Q: What is the target?

A: It is a DUF3297 family protein from a Betaproteobacteria bacterium, possibly just one domain of it.

Target sequence: MTEPTEKPALPDHLSADPRSPHHHPAIFEHDIGIRLNDKERNDVEEYCISEGWVKVPVGNSRDRKGNPLTIKLKGKVEAYYR

Q: This is the starting minibinder, 90 residues long: GEQIVEIEAEVPEPDVDEEERRELARKFKRAIRRLREELPEGVEMEPEITAEELGDGLFKITLRIKLRYPKGFEDVIDLAIAKIASVFND

Which site is involved, and how are candidates judged?

A: The site spans target strand residues L36, V56 and T70 to K74, plus loops rich in lysine and arginine. All structures and outcomes here are computed, with no affinity measured. Each candidate is compared with the incumbent, the best design so far.

Q: The start has no reliable pose, so its contacts are unknown. Should A85Y+N89W, in the binder's second helix, be avoided?

A: Yes, predicted binding drops. The pose remains uncertain, and neither mutation can be singled out.

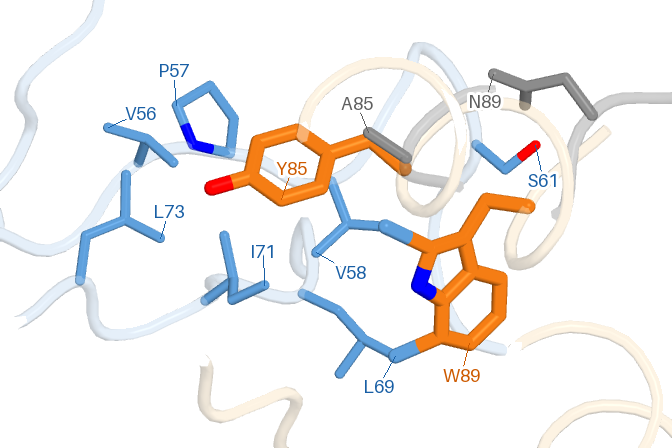
A85Y+N89W near target V58, S61 and L69, with old side chains gray, new ones orange and target residues blue. Each close-up shows one of several predicted models, with close polar atoms joined by dashes; the description keeps to bonds found in a majority of the models.

Q: Does binding survive N89H, in that helix, intact?

A: Yes, it is predicted to stay about the same, still without a clear pose. The start remains the incumbent.

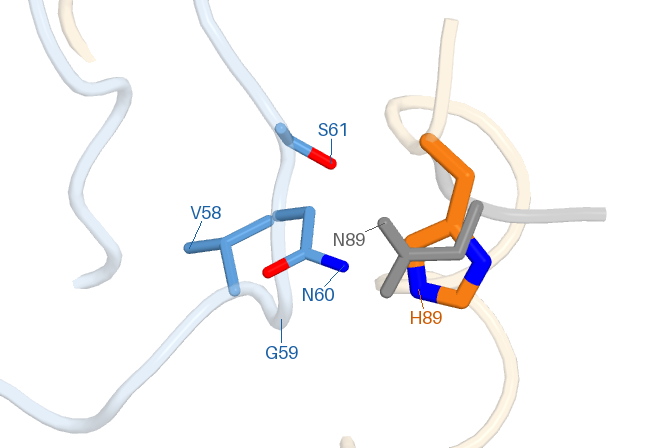
N89H with target V58, N60 and S61.

Q: Can you tell me whether L58Q, in the binder's third strand, damages the interface?

A: Yes, predicted binding suffers. No dependable pose shows why.

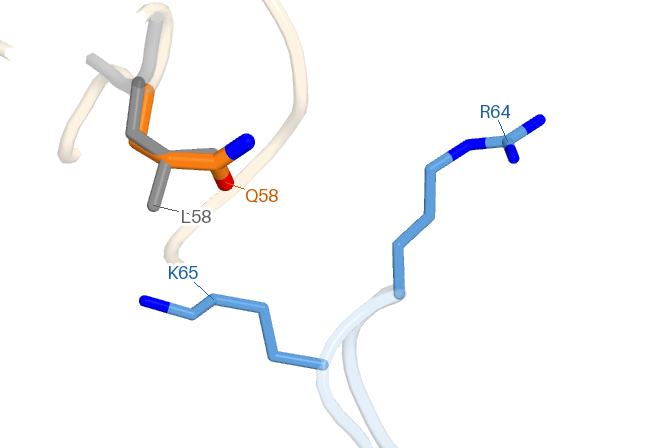
L58Q with target R64 and K65.

Q: Is E6K, in the first strand, expected to increase affinity?

A: No, a decrease is expected. Added positive charge may suit this basic site poorly, though the pose is unresolved.

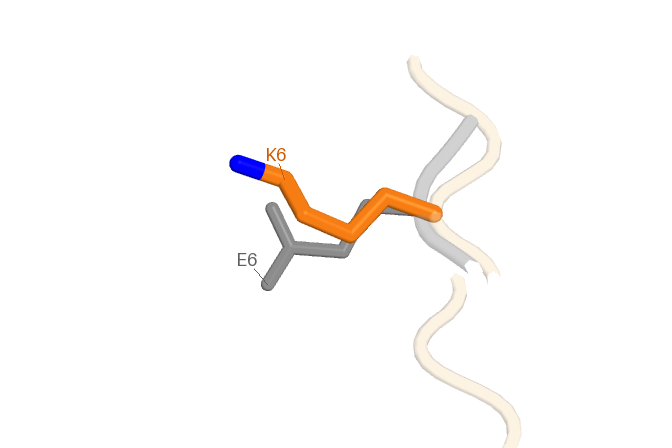
E6K, with no target residue close enough to draw.

Q: True or false: E20F, in the first helix, changes binding very little.

A: False; predicted binding deteriorates, with no trustworthy contacts to explain it.

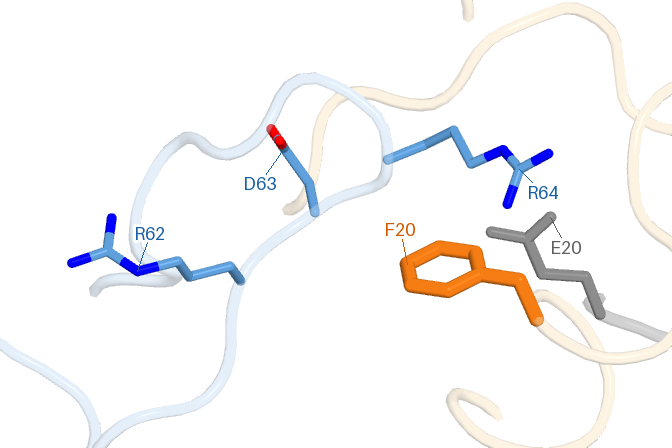
E20F with target R62, D63 and R64.

Q: What's the likely effect of Q3L, in the still unplaced first strand?

A: A large predicted gain. A credible pose appears, with the leucine against target L73, so a hydrophobic contact probably helps settle the binder. This becomes the incumbent.

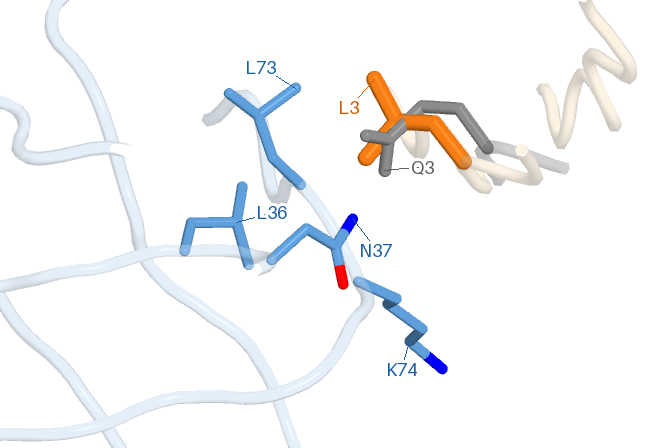
Q3L with target L36, N37, L73 and K74.

Q: Binder D78, in the second helix, forms salt bridges with target K39 and R41. Should D78Y be avoided?

A: Yes, predicted binding drops sharply. Tyrosine lies against target L36, R41 and L73, but that packing apparently cannot replace the charge pairing.

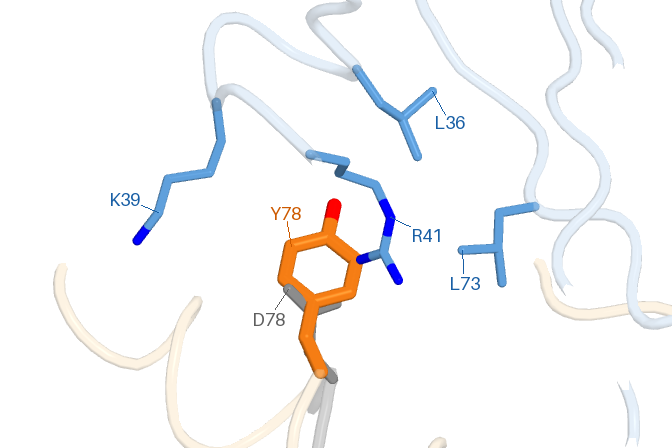
D78Y with target L36, K39, R41 and L73.

Q: Binder P12, in a loop, makes no lasting target contact. Does binding survive P12E intact?

A: No, it weakens in the prediction, despite new salt bridges to target R64 and K65. Binder E10 now sits near the like-charged target D63, which may offset them, as might losing proline's rigidity.

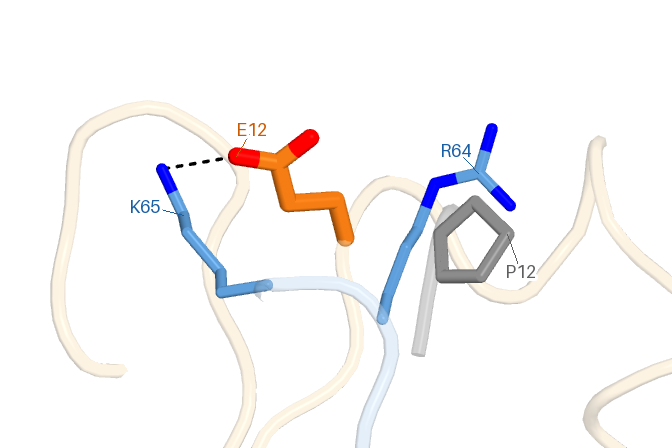
P12E with target R64 and K65.

Q: Binder E23, in the first helix, forms a salt bridge with target R64. Can you tell me whether E23R damages the interface?

A: No, predicted binding holds. The arginine finds no stable partner, so that bridge seems dispensable. The incumbent stays.

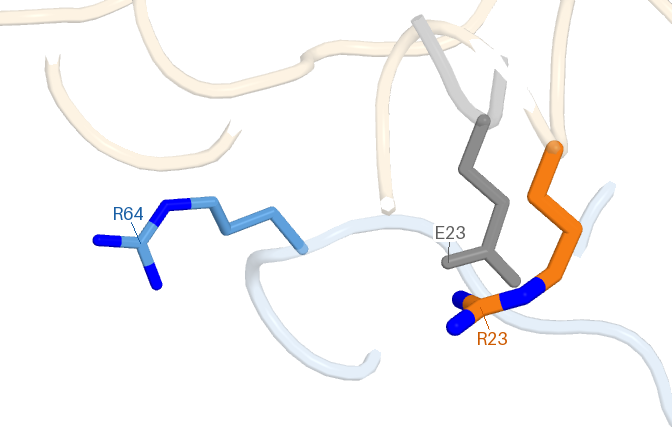
E23R with target R64.

Q: Binder E2, in a loop, grazes target N37, and E10, in the first strand, grazes target D63. Binder F88, in the second helix, contacts target L69 and hydrogen-bonds through backbone to target S61. Is E2L+E10D+F88M expected to increase affinity?

A: Yes, an increase is expected, and all three carry forward. L2 makes a backbone hydrogen bond to target N37, D10 brushes target R64, and M88 rests on target V58 while keeping the S61 bond. Binder L3 also reaches target L36 and K74. A snugger fit may explain the gain, but no mutation earns individual credit.

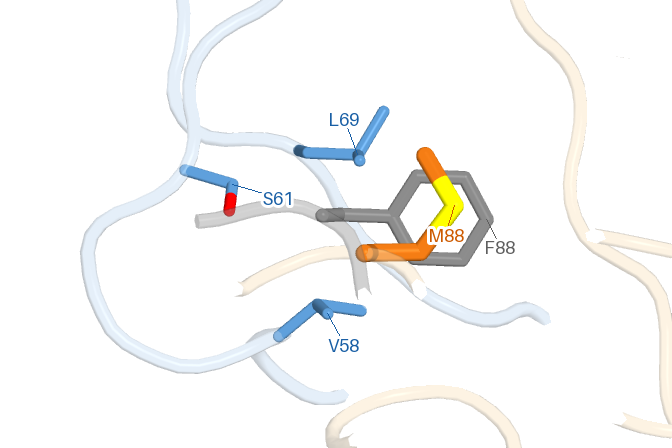
F88M with target V58, S61 and L69.

Q: Binder I84, in the second helix, packs against target I71. True or false: I84R changes binding very little.

A: False; predicted binding deteriorates greatly, and the pose becomes unreliable. A long, charged side chain probably fits this hydrophobic contact badly.

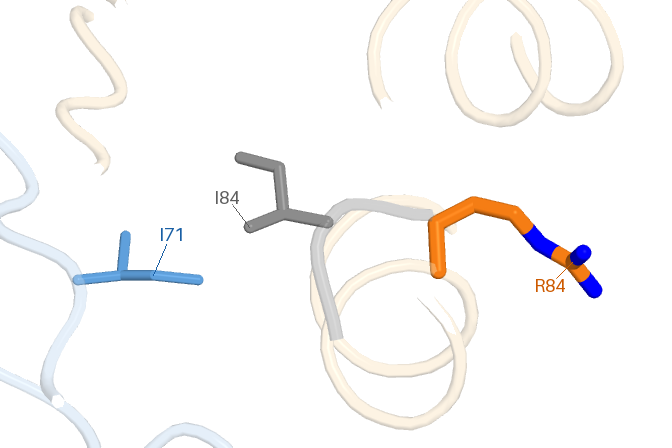
I84R with target I71.

Q: Binder D78 now pairs with target R41. What's the likely effect of D78F?

A: A predicted loss. Phenylalanine touches target L36, K39 and R41, but the salt bridge goes, as do the contacts of binder I77 and I84 with target L73 and I71. Both aromatic results suggest this position prefers a small acid.

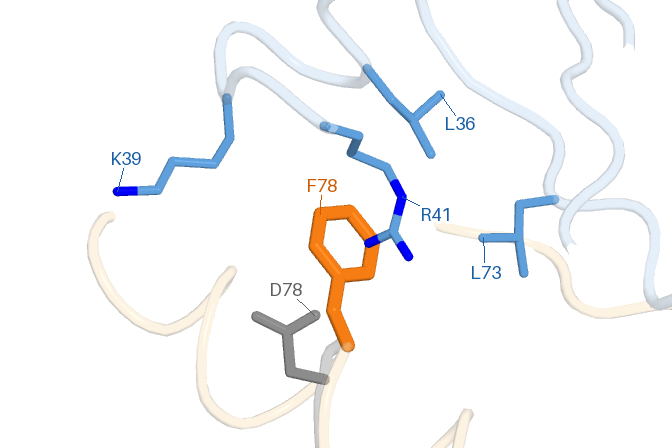
D78F with target L36, K39, R41 and L73.

Q: Binder E20 forms a salt bridge with target R64, and M88 contacts target V58 and S61. Should E20M+M88W be avoided?

A: Yes, predicted binding falls steeply. M20 has no consistent contact, while W88 covers target V58 and L69 but loses the S61 bond. Binder L2 and L3 lose contacts too. Tryptophan's bulk may displace the binder, although either mutation could be responsible.

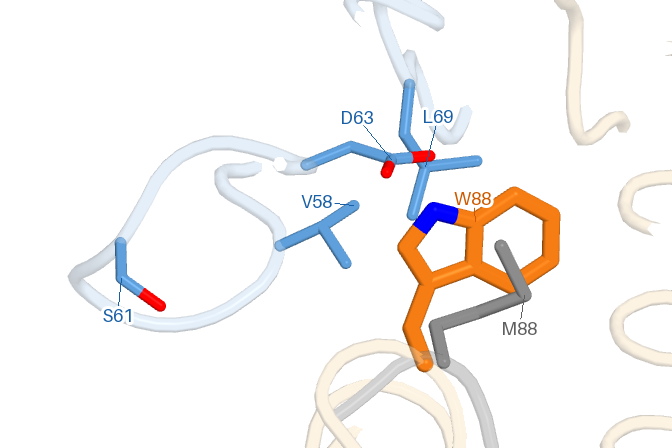
M88W with target V58, S61, D63 and L69.

Q: Binder I4, in the first strand, packs against target K74 and pairs with its backbone. Does binding survive I4T intact?

A: Yes, and it is predicted to improve, making a new incumbent. The pose shifts: T4 makes a backbone hydrogen bond to target N37, binder E6 and E8 pair with the backbones of target K74 and K72, and binder I7 meets target L73. Binder L3 leaves target L36 and L73. The strand seems to slide into a better register, with more extensive pairing.

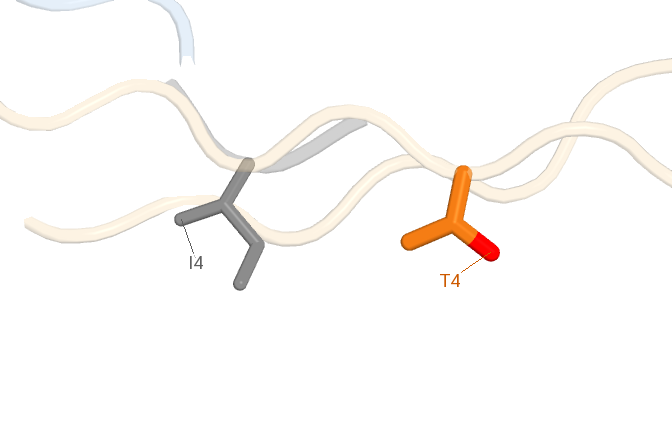
I4T, with no target residue close enough to draw.

Q: Binder E6 pairs with target K74, its strand neighbor A9 skims target T70 and I71, and E20 bridges to target R64. Can you tell me whether E6R+A9G+E20Q damages the interface?

A: Yes, predicted binding suffers badly, and no reliable pose remains. Arginine could repel target K74, glycine could loosen the strand, and glutamine cannot form the salt bridge. Their effects cannot be separated.

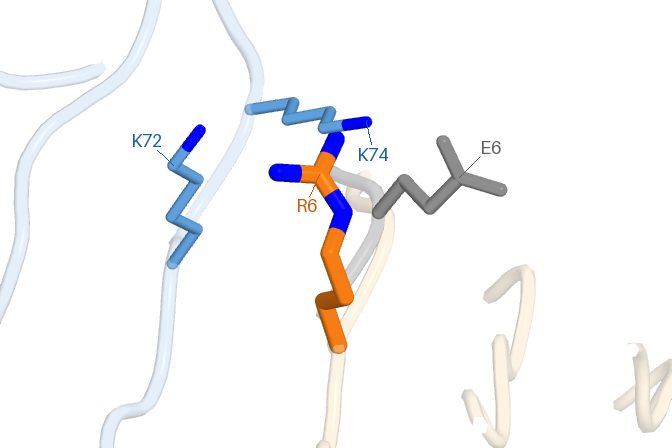
E6R with target K72 and K74.

Q: Binder E20 still pairs with target R64, and D75, in the second helix, only brushes target K39. Is E20Y+D75N expected to increase affinity?

A: Yes, an increase is expected, and both carry forward. Y20 lies against target D63 and R64 and hydrogen-bonds to the R64 backbone, while N75 has no regular contact. Binder D15 gains a salt bridge to target K65, and binder A85 a backbone hydrogen bond to target S61. Tyrosine's hydroxyl, absent from the phenylalanine and methionine tried earlier, may matter, but the backgrounds differ and its effect is not isolated.

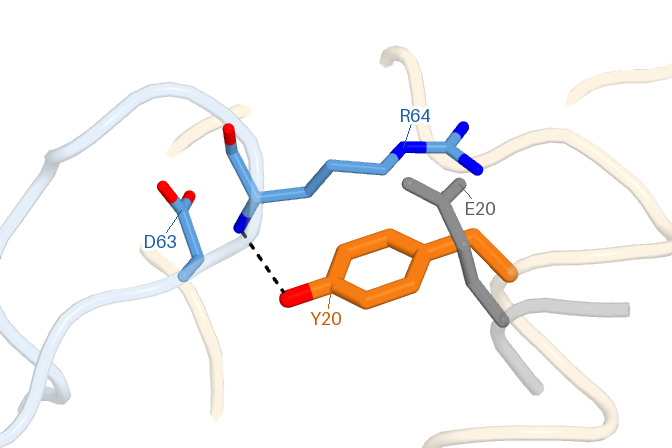
E20Y with target D63 and R64.

Q: Binder I77, in the second helix, rests on target L73. True or false: I77T changes binding very little.

A: False; predicted binding deteriorates greatly. Threonine still touches target L73, but being smaller and polar, it probably covers the leucine less well.

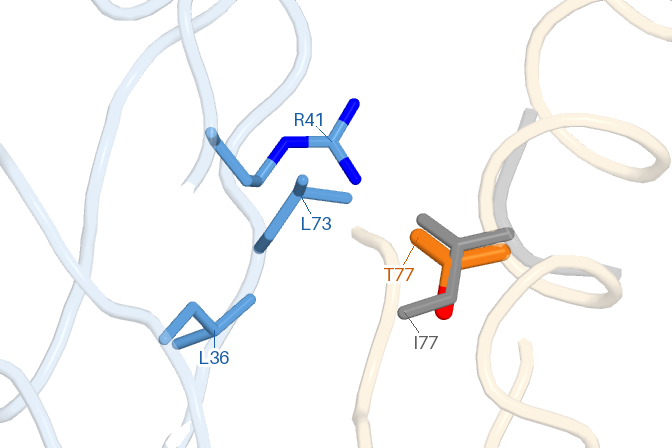
I77T with target L36, R41 and L73.

Q: Which design is best overall?

A: The one carrying E2L+Q3L+I4T+E10D+E20Y+D75N+F88M. It has a confident modelled interface and far better predicted binding than the start.

Final sequence: GLLTVEIEADVPEPDVDEEYRRELARKFKRAIRRLREELPEGVEMEPEITAEELGDGLFKITLRIKLRYPKGFENVIDLAIAKIASVMND

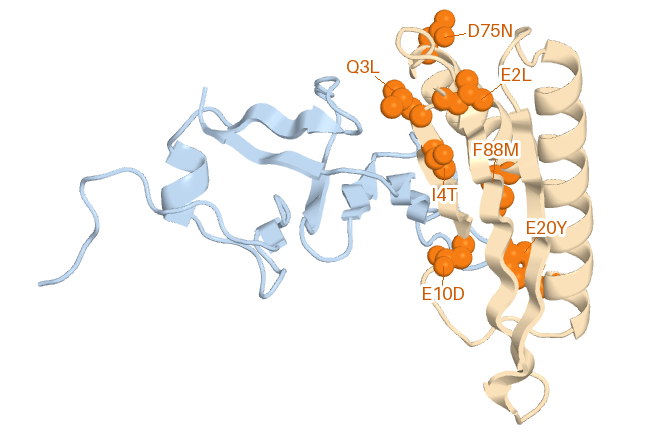
The final complex, with the target pale blue, the binder pale orange and side chains that differ from the start as orange spheres.

Q: What does this target want from a binder?

A: The predictions favor a strand that pairs with the target's backbone, here through binder E6, E8 and D10 against target K74, K72 and T70, with binder T4 beside target N37. They also favor hydrophobic cover for target I71 and L73, supplied by binder V5, I7, I77, I81 and I84, with M88 against target L69.

Around that core, acids meet the target's basic residues: binder D78 with R41, E8 with K74, D15 with K65 and D17 with R64. Binder Y20 adds packing and a hydrogen bond at target R64.

The predictions argue against aromatics at binder position 78, threonine at 77, arginine at 84 and, less certainly, positive charge at 6 or tryptophan at 88. As P12E shows, extra salt bridges alone do not guarantee a predicted gain.